# Mutating a nanobody against a MafI family immunity protein

The target was a MafI family immunity protein from Gammaproteobacteria: MATVAGTKLKSLGETFNDRVSAEELNYALSYIDFGEEPLALEMLCDHICEHEIIITKNEYESICKLNSSLNNPLDKNVINHLKSLISS

The starting binder was a nanobody of 123 residues: DVQLVESGGGLVQPGGSLRLSCAASGRDSSIDYLGWFRQAPGKEREFIGAIELSDNTPYYALSEYGRFTISRDNSKNTLYLQMNSLRPEDTAVYYCAALREDAENDEFVVLYWGQGTLVTVSS

Backbone model:
Amino acid sequence: MATVAGTKLKSLGETFNDRVSAEELNYALSYIDFGEEPLALEMLCDHICEHEIIITKNEYESICKLNSSLNNPLDKNVINHLKSLISS
Amino acid sequence: DVQLVESGGGLVQPGGSLRLSCAASGRDSSIDYLGWFRQAPGKEREFIGAIELSDNTPYYALSEYGRFTISRDNSKNTLYLQMNSLRPEDTAVYYCAALREDAENDEFVVLYWGQGTLVTVSS
């Protein structure tokens, strides 16, 4: 049975398949299958920041909710960077 | 007490589409999600995904790259599963379920099951 956080993270990650390569998405999200949801979130967010991918407000808020539910694996610098990537 | 009744199953050719419906009746304030499972012959029941009742946001456990869409009627008593580009591997009994979240264990807990509806994908 999938975890609640893992299910929500997979669904969030799949909203990026027009902006993130399938290879990168599959790599990051594969960690969910090994019970590494915090790492999967970190890898997804690191890629978004590294490539300056524009995100929606809703996507940013979903990331923040997952970060909180996973005991805040994301550094504040990553969260601030993600906030700067929200489309105007 | 909640009752879930699925409909819309049947025989469909590969590449076809099918929309399943689940009529939900009754009340149980502990329900957080309505969702879909499937069980292929000889396999364990597999979680497809669920919709969160508070905001109607769908979440998918089964990665189908957009082939399956979970939605809920504006009246909030009917759950749908839209299945596109069907493959023989999608042949299964499809179950509607009502779920709560177990926050301590980060798990979905099924509170109620529907009776199931058979989907057969074959030429």
């Amino acid at each position: 049975m999938a975890t609640v956080a893992g299910t929500k993270l997979k669904s969030l990650g799949e909203t990026f398949n027009d902006r993130v390569s399938a290879e990168e998405l599959n790599y990051a999200l594969s960690y969910i299958d090994f019970g590494e949801e915090p790492l999967a979130l970190e890898m997804l967010c690191d890629h978004i920041c590294e490539h300056e991918i524009i995100i929606t407000k809703n996507e940013y808020e979903s990331i923040c909710k997952l970060n909180s539910s996973l005991n805040n694996p994301l550094d504040k610098n990553v969260i601030n960077h993600l906030k700067s990537l929200i489309s105007s | 007490d909640v009752q879930l009744v699925e409909s819309g199953g049947g025989l469909v050719q590969p590449g076809g589409s099918l929309r399943l419906s689940c009529a939900a009746s009754g009340r149980d304030s502990s329900i957080d999600y309505l969702g879909w499972f499937r069980q292929a012959p000889g396999k364990e029941r597999e979680f497809i995904g669920a919709i969160e009742l508070s905001d109607n946001t769908p979440y998918y456990a089964l990665s189908e790259y957009g082939r399956f869409t979970i939605s809920r009627d504006n009246s909030k008593n009917t759950l749908y599963l839209q299945m596109n580009s069907l493959r023989p591997e999608d042949t299964a009994v499809y179950y509607c379920a009502a779920l709560r979240e177990d926050a301590e264990n980060d798990e979905f807990v099924v509170l109620y099951w529907g009776q199931g509806t058979l989907v057969t994908v074959s030429s």

The site lay at the target's N-terminus, where a loop from Met1 to Thr3 led into a helix bearing Val4, Thr7, Lys8, Ser11 and Glu14. The nanobody's CDR3 gathered around Val4, while its Tyr33, Glu52 and Tyr59 converged on Lys8. From the framework, Phe37 and Phe47 rested against target Met1, the Tyr60 backbone hydrogen-bonded to Ser11, and Ser63 to Glu14. Numbering is sequential along each chain and follows no antibody scheme.

Nothing was measured in the lab: all structures were predicted, and each effect was judged from the computed interface. Each trial began from the best design so far, the incumbent, and was compared with it.

## Trial 1: F108T

F108T, in CDR3, sharply reduced predicted binding. Phe108 had lain against target Val4 and Thr7, and with threonine the nanobody could not be placed reliably. A short, polar side chain probably could not cover that face of the helix.

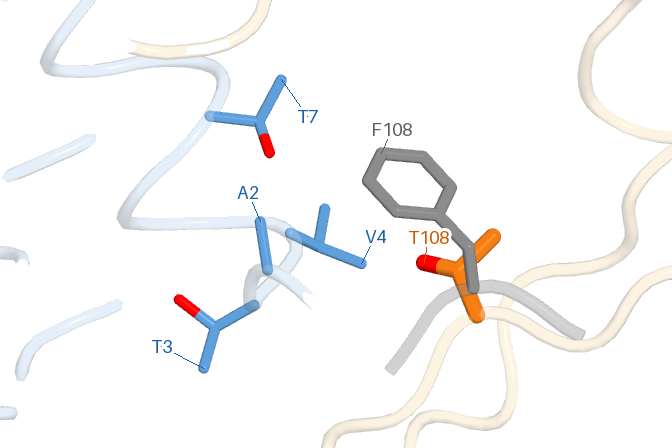
F108T laid onto the incumbent's pose, with the old side chain gray, the new one orange, and target Ala2, Thr3, Val4 and Thr7 blue. In every panel, a dashed line is a polar contact in that particular model; the text goes by what most predictions agree on, which may be fewer bonds.

## Trial 2: D28T/E107K

D28T/E107K left predicted binding essentially unchanged. Position 28, in CDR1, had no consistent target contact as either residue, and position 107, in CDR3, only grazed target Val4 whatever its charge. Binder Phe108 picked up packing against target Met1, but the starting design remained the incumbent.

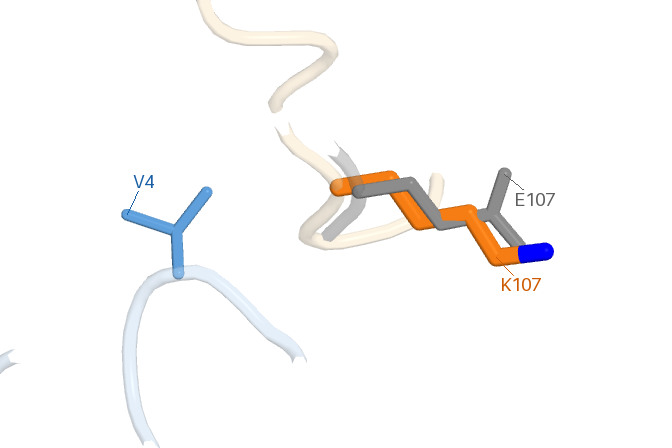
E107K beside target Val4.

## Trial 3: E107S/F108V

E107S/F108V underperformed badly in silico. No dependable pose emerged. Since binder Glu107 had merely brushed the target, the likelier cause was the loss of the ring over target Val4 and Thr7, valine being hydrophobic but much smaller.

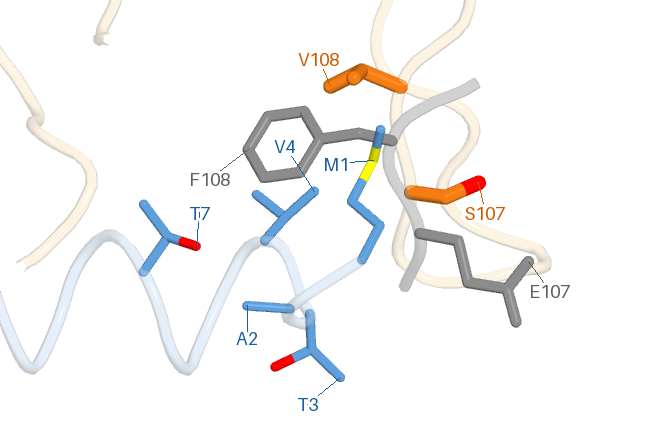
F108V and E107S with target Met1, Ala2, Thr3, Val4 and Thr7.

## Trial 4: E52I/F108M

E52I/F108M was expected to hurt greatly. It removed both the CDR2 salt bridge to target Lys8 and the CDR3 ring against Val4 and Thr7, leaving the binding geometry uncertain. Either loss could have contributed.

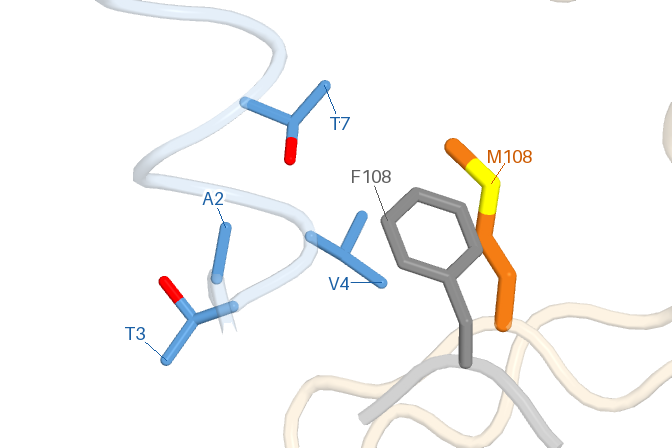
F108M with target Ala2, Thr3, Val4 and Thr7.

## Trial 5: F108W

F108W improved predicted binding and was carried forward. Tryptophan kept the packing against target Val4 and Thr7, reached Met1, and hydrogen-bonded to Thr7. The indole's broader surface and NH donor plausibly suited this partly polar patch. Around target Lys8, binder Glu101 took over the salt bridge from Glu52, and Tyr33 lost its packing. Binder Asp106 added a hydrogen bond to the target's Val4 backbone.

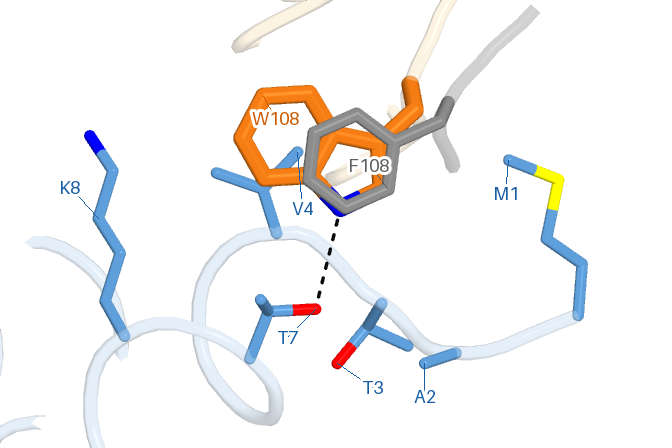
F108W among target residues including Met1, Val4, Thr7 and Lys8.

## Trial 6: Y59Q

Against the new incumbent, Y59Q in CDR2 underperformed in silico. Tyr59 had lain across target Lys8 and Ser11, whereas glutamine only skimmed them and Thr7. Binder Tyr33 also lost its hydrogen bond to Lys8, and Phe47 its contact with Met1. A flexible amide seemed a poor substitute for a flat ring against the lysine's hydrocarbon stem.

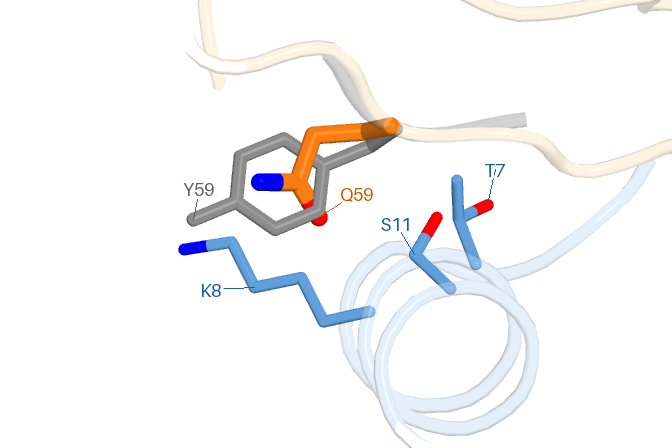
Y59Q with target Thr7, Lys8 and Ser11.

## Trial 7: Y59F/D106E

With Y59F/D106E, predicted binding stayed about the same, and neither mutation was kept. Phe59 covered target Lys8 and Ser11 as tyrosine had, suggesting the hydroxyl was dispensable. In CDR3, Glu106 retained the backbone-to-backbone hydrogen bond with target Val4, but lost aspartate's packing there and its other bonds to the Val4 and Ala5 backbone.

Gains elsewhere may have compensated: binder Tyr33 packed against Lys8 again, and Asp55 formed a salt bridge with target Lys65. Binder Glu52 also replaced Glu101 as the partner of Lys8.

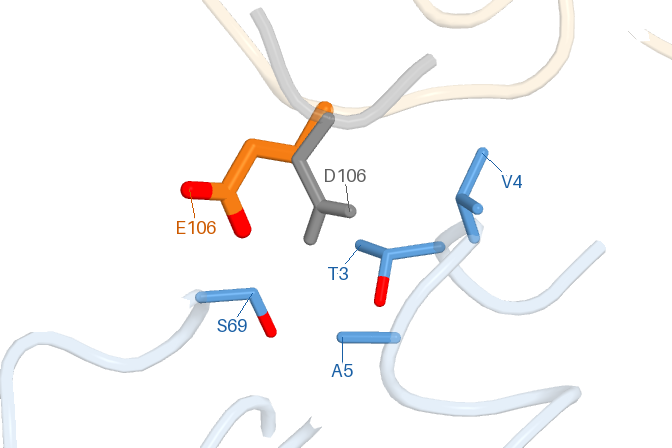
D106E with target Thr3, Val4, Ala5 and Ser69.

## Trial 8: E107L

E107L was expected neither to help nor to hurt, so the incumbent stood. Leucine, like glutamate, made only glancing contact with target Val4, apparently too little for its hydrophobicity to matter.

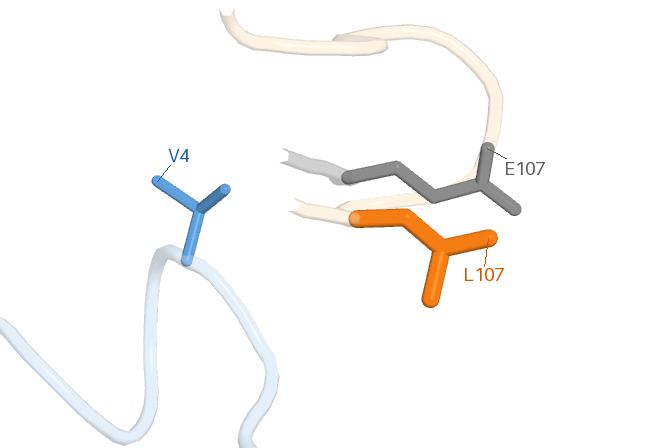
E107L beside target Val4.

## Trial 9: E107S

E107S performed on a par with the incumbent in silico and was not retained. Serine also sat at the fringe of target Val4, reinforcing the impression that size and charge mattered little at binder position 107.

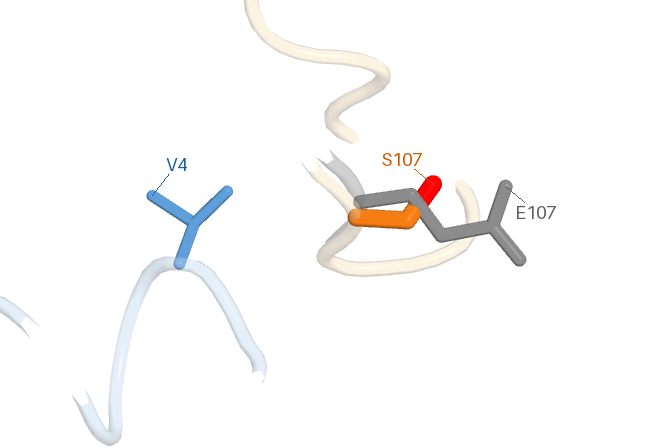
E107S beside target Val4.

## Trial 10: D106I/W108L

Predicted binding was greatly reduced by D106I/W108L. Asp106 had hydrogen-bonded to the target backbone at Val4 and Ala5, and Trp108 had spanned Met1, Val4 and Thr7. The variant had no trustworthy pose. Neither aliphatic side chain can hydrogen-bond, a plausible handicap, though their effects could not be separated.

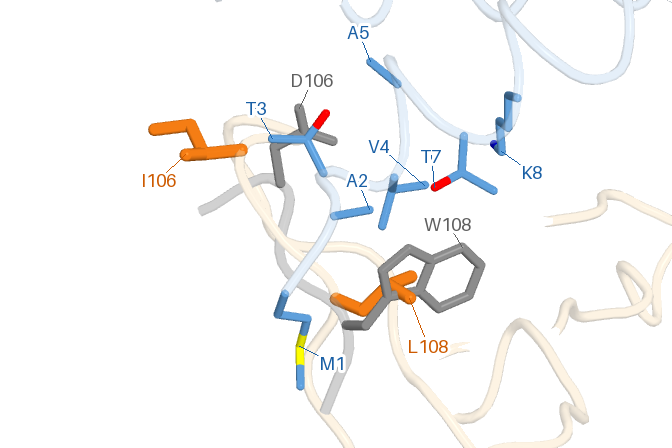
W108L and D106I with target residues including Met1, Val4, Ala5 and Thr7.

## Trial 11: Y59N

Y59N was expected to hurt. Tyrosine's packing against target Lys8 and Ser11 gave way to faint contact with those residues and Thr7. With no contacts lost elsewhere, the missing ring surface was the simplest explanation.

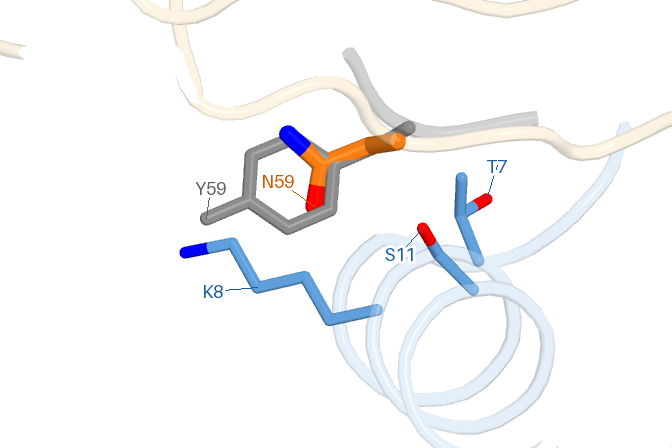
Y59N with target Thr7, Lys8 and Ser11.

## Trial 12: E101Y/D106Q

The CDR3 pair E101Y/D106Q underperformed by a wide margin in silico. Glu101 had packed against target Val4 and paired with Lys8, while Asp106 had engaged the backbone at the start of the helix, where a carboxylate is often favorable. Removing both acids may have undone this arrangement, but the pose was too uncertain to tell.

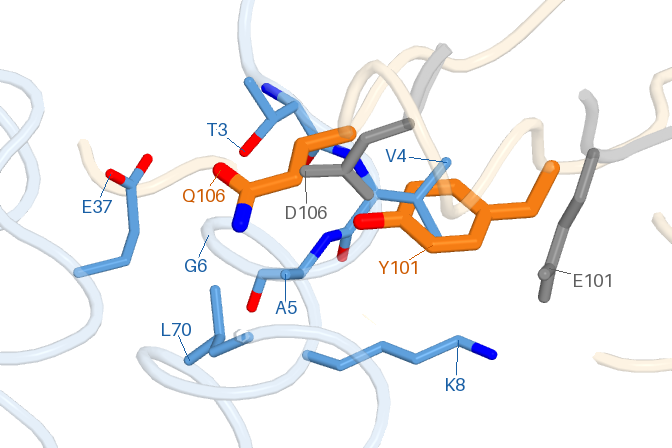
D106Q and E101Y laid onto the incumbent's pose, near target residues including Val4, Ala5, Lys8 and Glu37.

## Trial 13: Y59Q/W108L

Y59Q/W108L severely reduced predicted binding. One ring was gone from target Lys8 and Ser11, another from Met1, Val4 and Thr7, and no convincing complex was found. Y59Q alone had cost less, so losing the indole probably added to the damage.

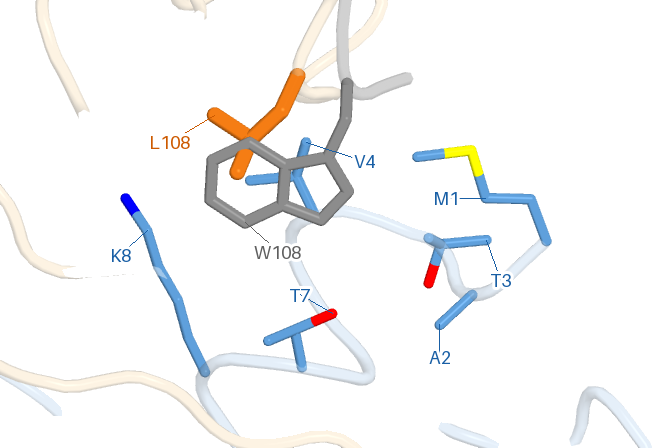
W108L laid onto the incumbent's pose, near target residues including Met1, Val4 and Thr7.

## Trial 14: Y33F/Y59A

Y33F/Y59A was expected to hurt substantially. In CDR1, Phe33 packed against target Lys8 but lacked the hydroxyl for tyrosine's hydrogen bond. Ala59 touched target Thr7 instead of covering Lys8 and Ser11. Both mutations took an interaction from the same lysine, which may explain the size of the drop.

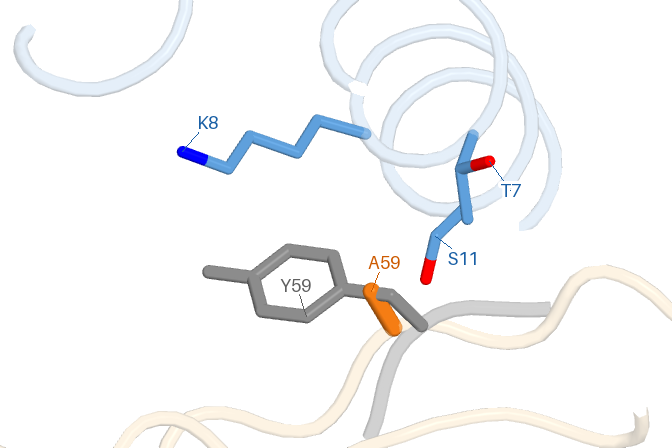
Y59A with target Thr7, Lys8 and Ser11.

## Trial 15: D106V/W108I

In silico, D106V/W108I heavily underperformed the incumbent. Its position on the target could not be established. These branched aliphatic residues presumably replaced neither aspartate's hydrogen bonds to the target backbone nor tryptophan's reach from Met1 to Thr7.

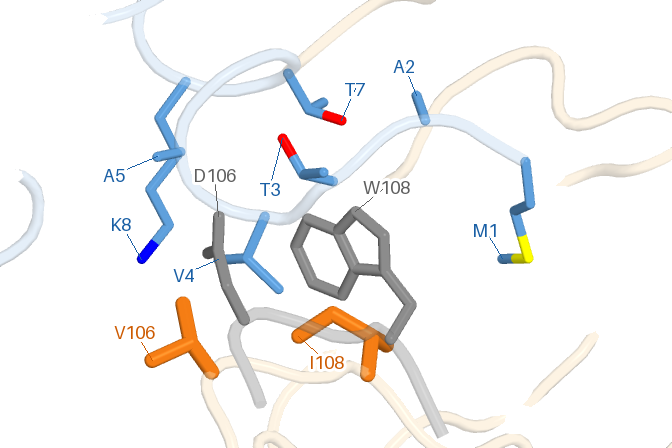
W108I and D106V with target residues including Met1, Val4, Ala5 and Thr7.

## Trial 16: Y59E

Y59E reduced predicted binding. Glutamate hydrogen-bonded to target Ser11, but gave up the ring's packing and formed no salt bridge with nearby Lys8. Binder Tyr33 lost its hydrogen bond to Lys8, while binder Tyr65 gained one to target Asn26. Complementary charge, it seemed, could not stand in for aromatic surface here.

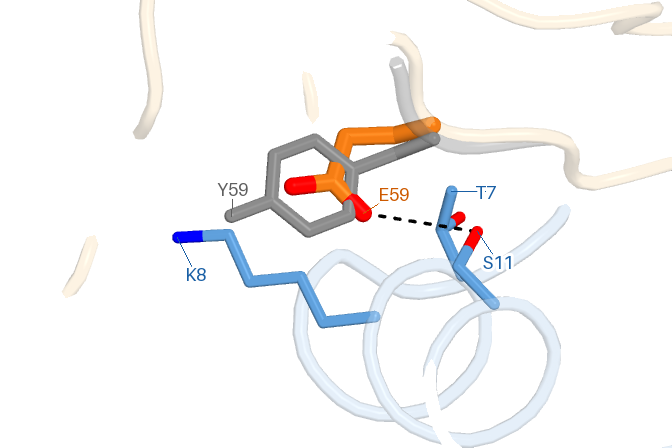
Y59E with target Thr7, Lys8 and Ser11.

## Trial 17: Y59W/E107L

Y59W/E107L outperformed the incumbent in silico, and both mutations were carried forward. Trp59 stayed against target Lys8 and traded Ser11 for Ser62, a helical residue distant in sequence. Binder Glu52 and Asp55 formed salt bridges with target Lys65, and Tyr33 regained its packing against Lys8, although Asp106 lost a hydrogen bond to the Val4 backbone.

Leu107 still only grazed target Val4 and had been neutral on its own. The gain therefore most likely came from the larger ring at position 59, which appeared to widen the CDR2 footprint.

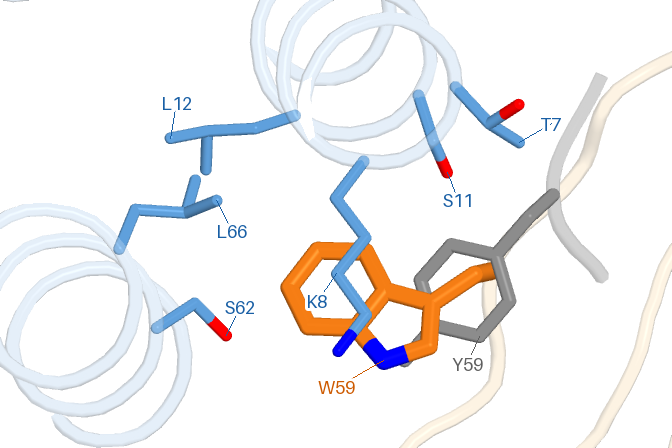
Y59W among target residues including Lys8, Ser11, Leu12, Ser62 and Leu66.

## Trial 18: D28S/D106H

D28S/D106H improved predicted binding and became the incumbent. Position 28 still had no lasting target contact. Asp106 had packed against target Thr3 and Val4 and hydrogen-bonded to the Ala5 backbone, but it had also sat near the like-charged target Glu37. His106 kept only the backbone-to-backbone bond with Val4.

Elsewhere, binder Trp59 added packing against target Ser11, Leu107 settled against Thr3, and Trp108 formed a main-chain hydrogen bond with Ala2, while Glu101 lost its salt bridge to Lys8. Relief of charge repulsion and a reseating of CDR3 could explain the gain, although neither mutation was tested alone.

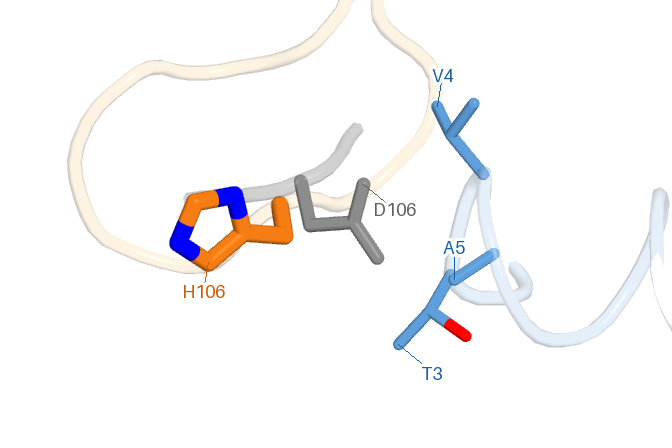
D106H with target Thr3, Val4 and Ala5.

## The design with D28S/Y59W/D106H/E107L/F108W

The best design overall, which far outperformed the starting nanobody in silico and had a confidently predicted interface, was: DVQLVESGGGLVQPGGSLRLSCAASGRSSSIDYLGWFRQAPGKEREFIGAIELSDNTPWYALSEYGRFTISRDNSKNTLYLQMNSLRPEDTAVYYCAALREDAENHLWVVLYWGQGTLVTVSS

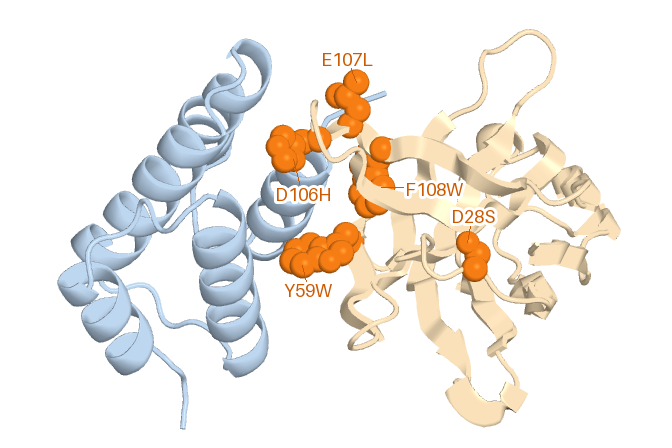
The whole final complex, with the target pale blue, the binder pale orange, and the side chains that differ from the start as orange spheres.

## What this target wants from a binder

Above all, the predictions favored large aromatic side chains at binder positions 108 and 59. Trp108 covered target Met1, Ala2, Val4 and Thr7, hydrogen-bonding to Thr7 and the Ala2 backbone. Trp59 lay across target Lys8, Ser11 and Ser62. Phenylalanine was serviceable at either position, but the strongest predicted binding came with tryptophan.

Around these rings, the favored design offered polar partners to the target's lysines: Tyr33 hydrogen-bonded to Lys8, Glu52 paired with Lys8 and Lys65, and Asp55 with Lys65. Binder Glu101 packed against Val4, and framework Phe37, Tyr60 and Ser63 held target Met1, Ser11 and Glu14, respectively. None of these binder residues was mutated alone, so their individual importance remains an inference.

At binder position 106, aspartate, glutamate and histidine all preserved the backbone bond to target Val4, and histidine may have been preferable because it put no negative charge near target Glu37. Binder positions 28 and 107 appeared tolerant.

The predictions argued against non-aromatic residues at 59 or 108, since every variant carrying one fell behind. They also disfavored removing the acids at 101 and 106 together, at least for the pair tried. Smaller hydrophobes and opposite charge did not appear to replace broad rings lying against the target's N-terminal loop and helix.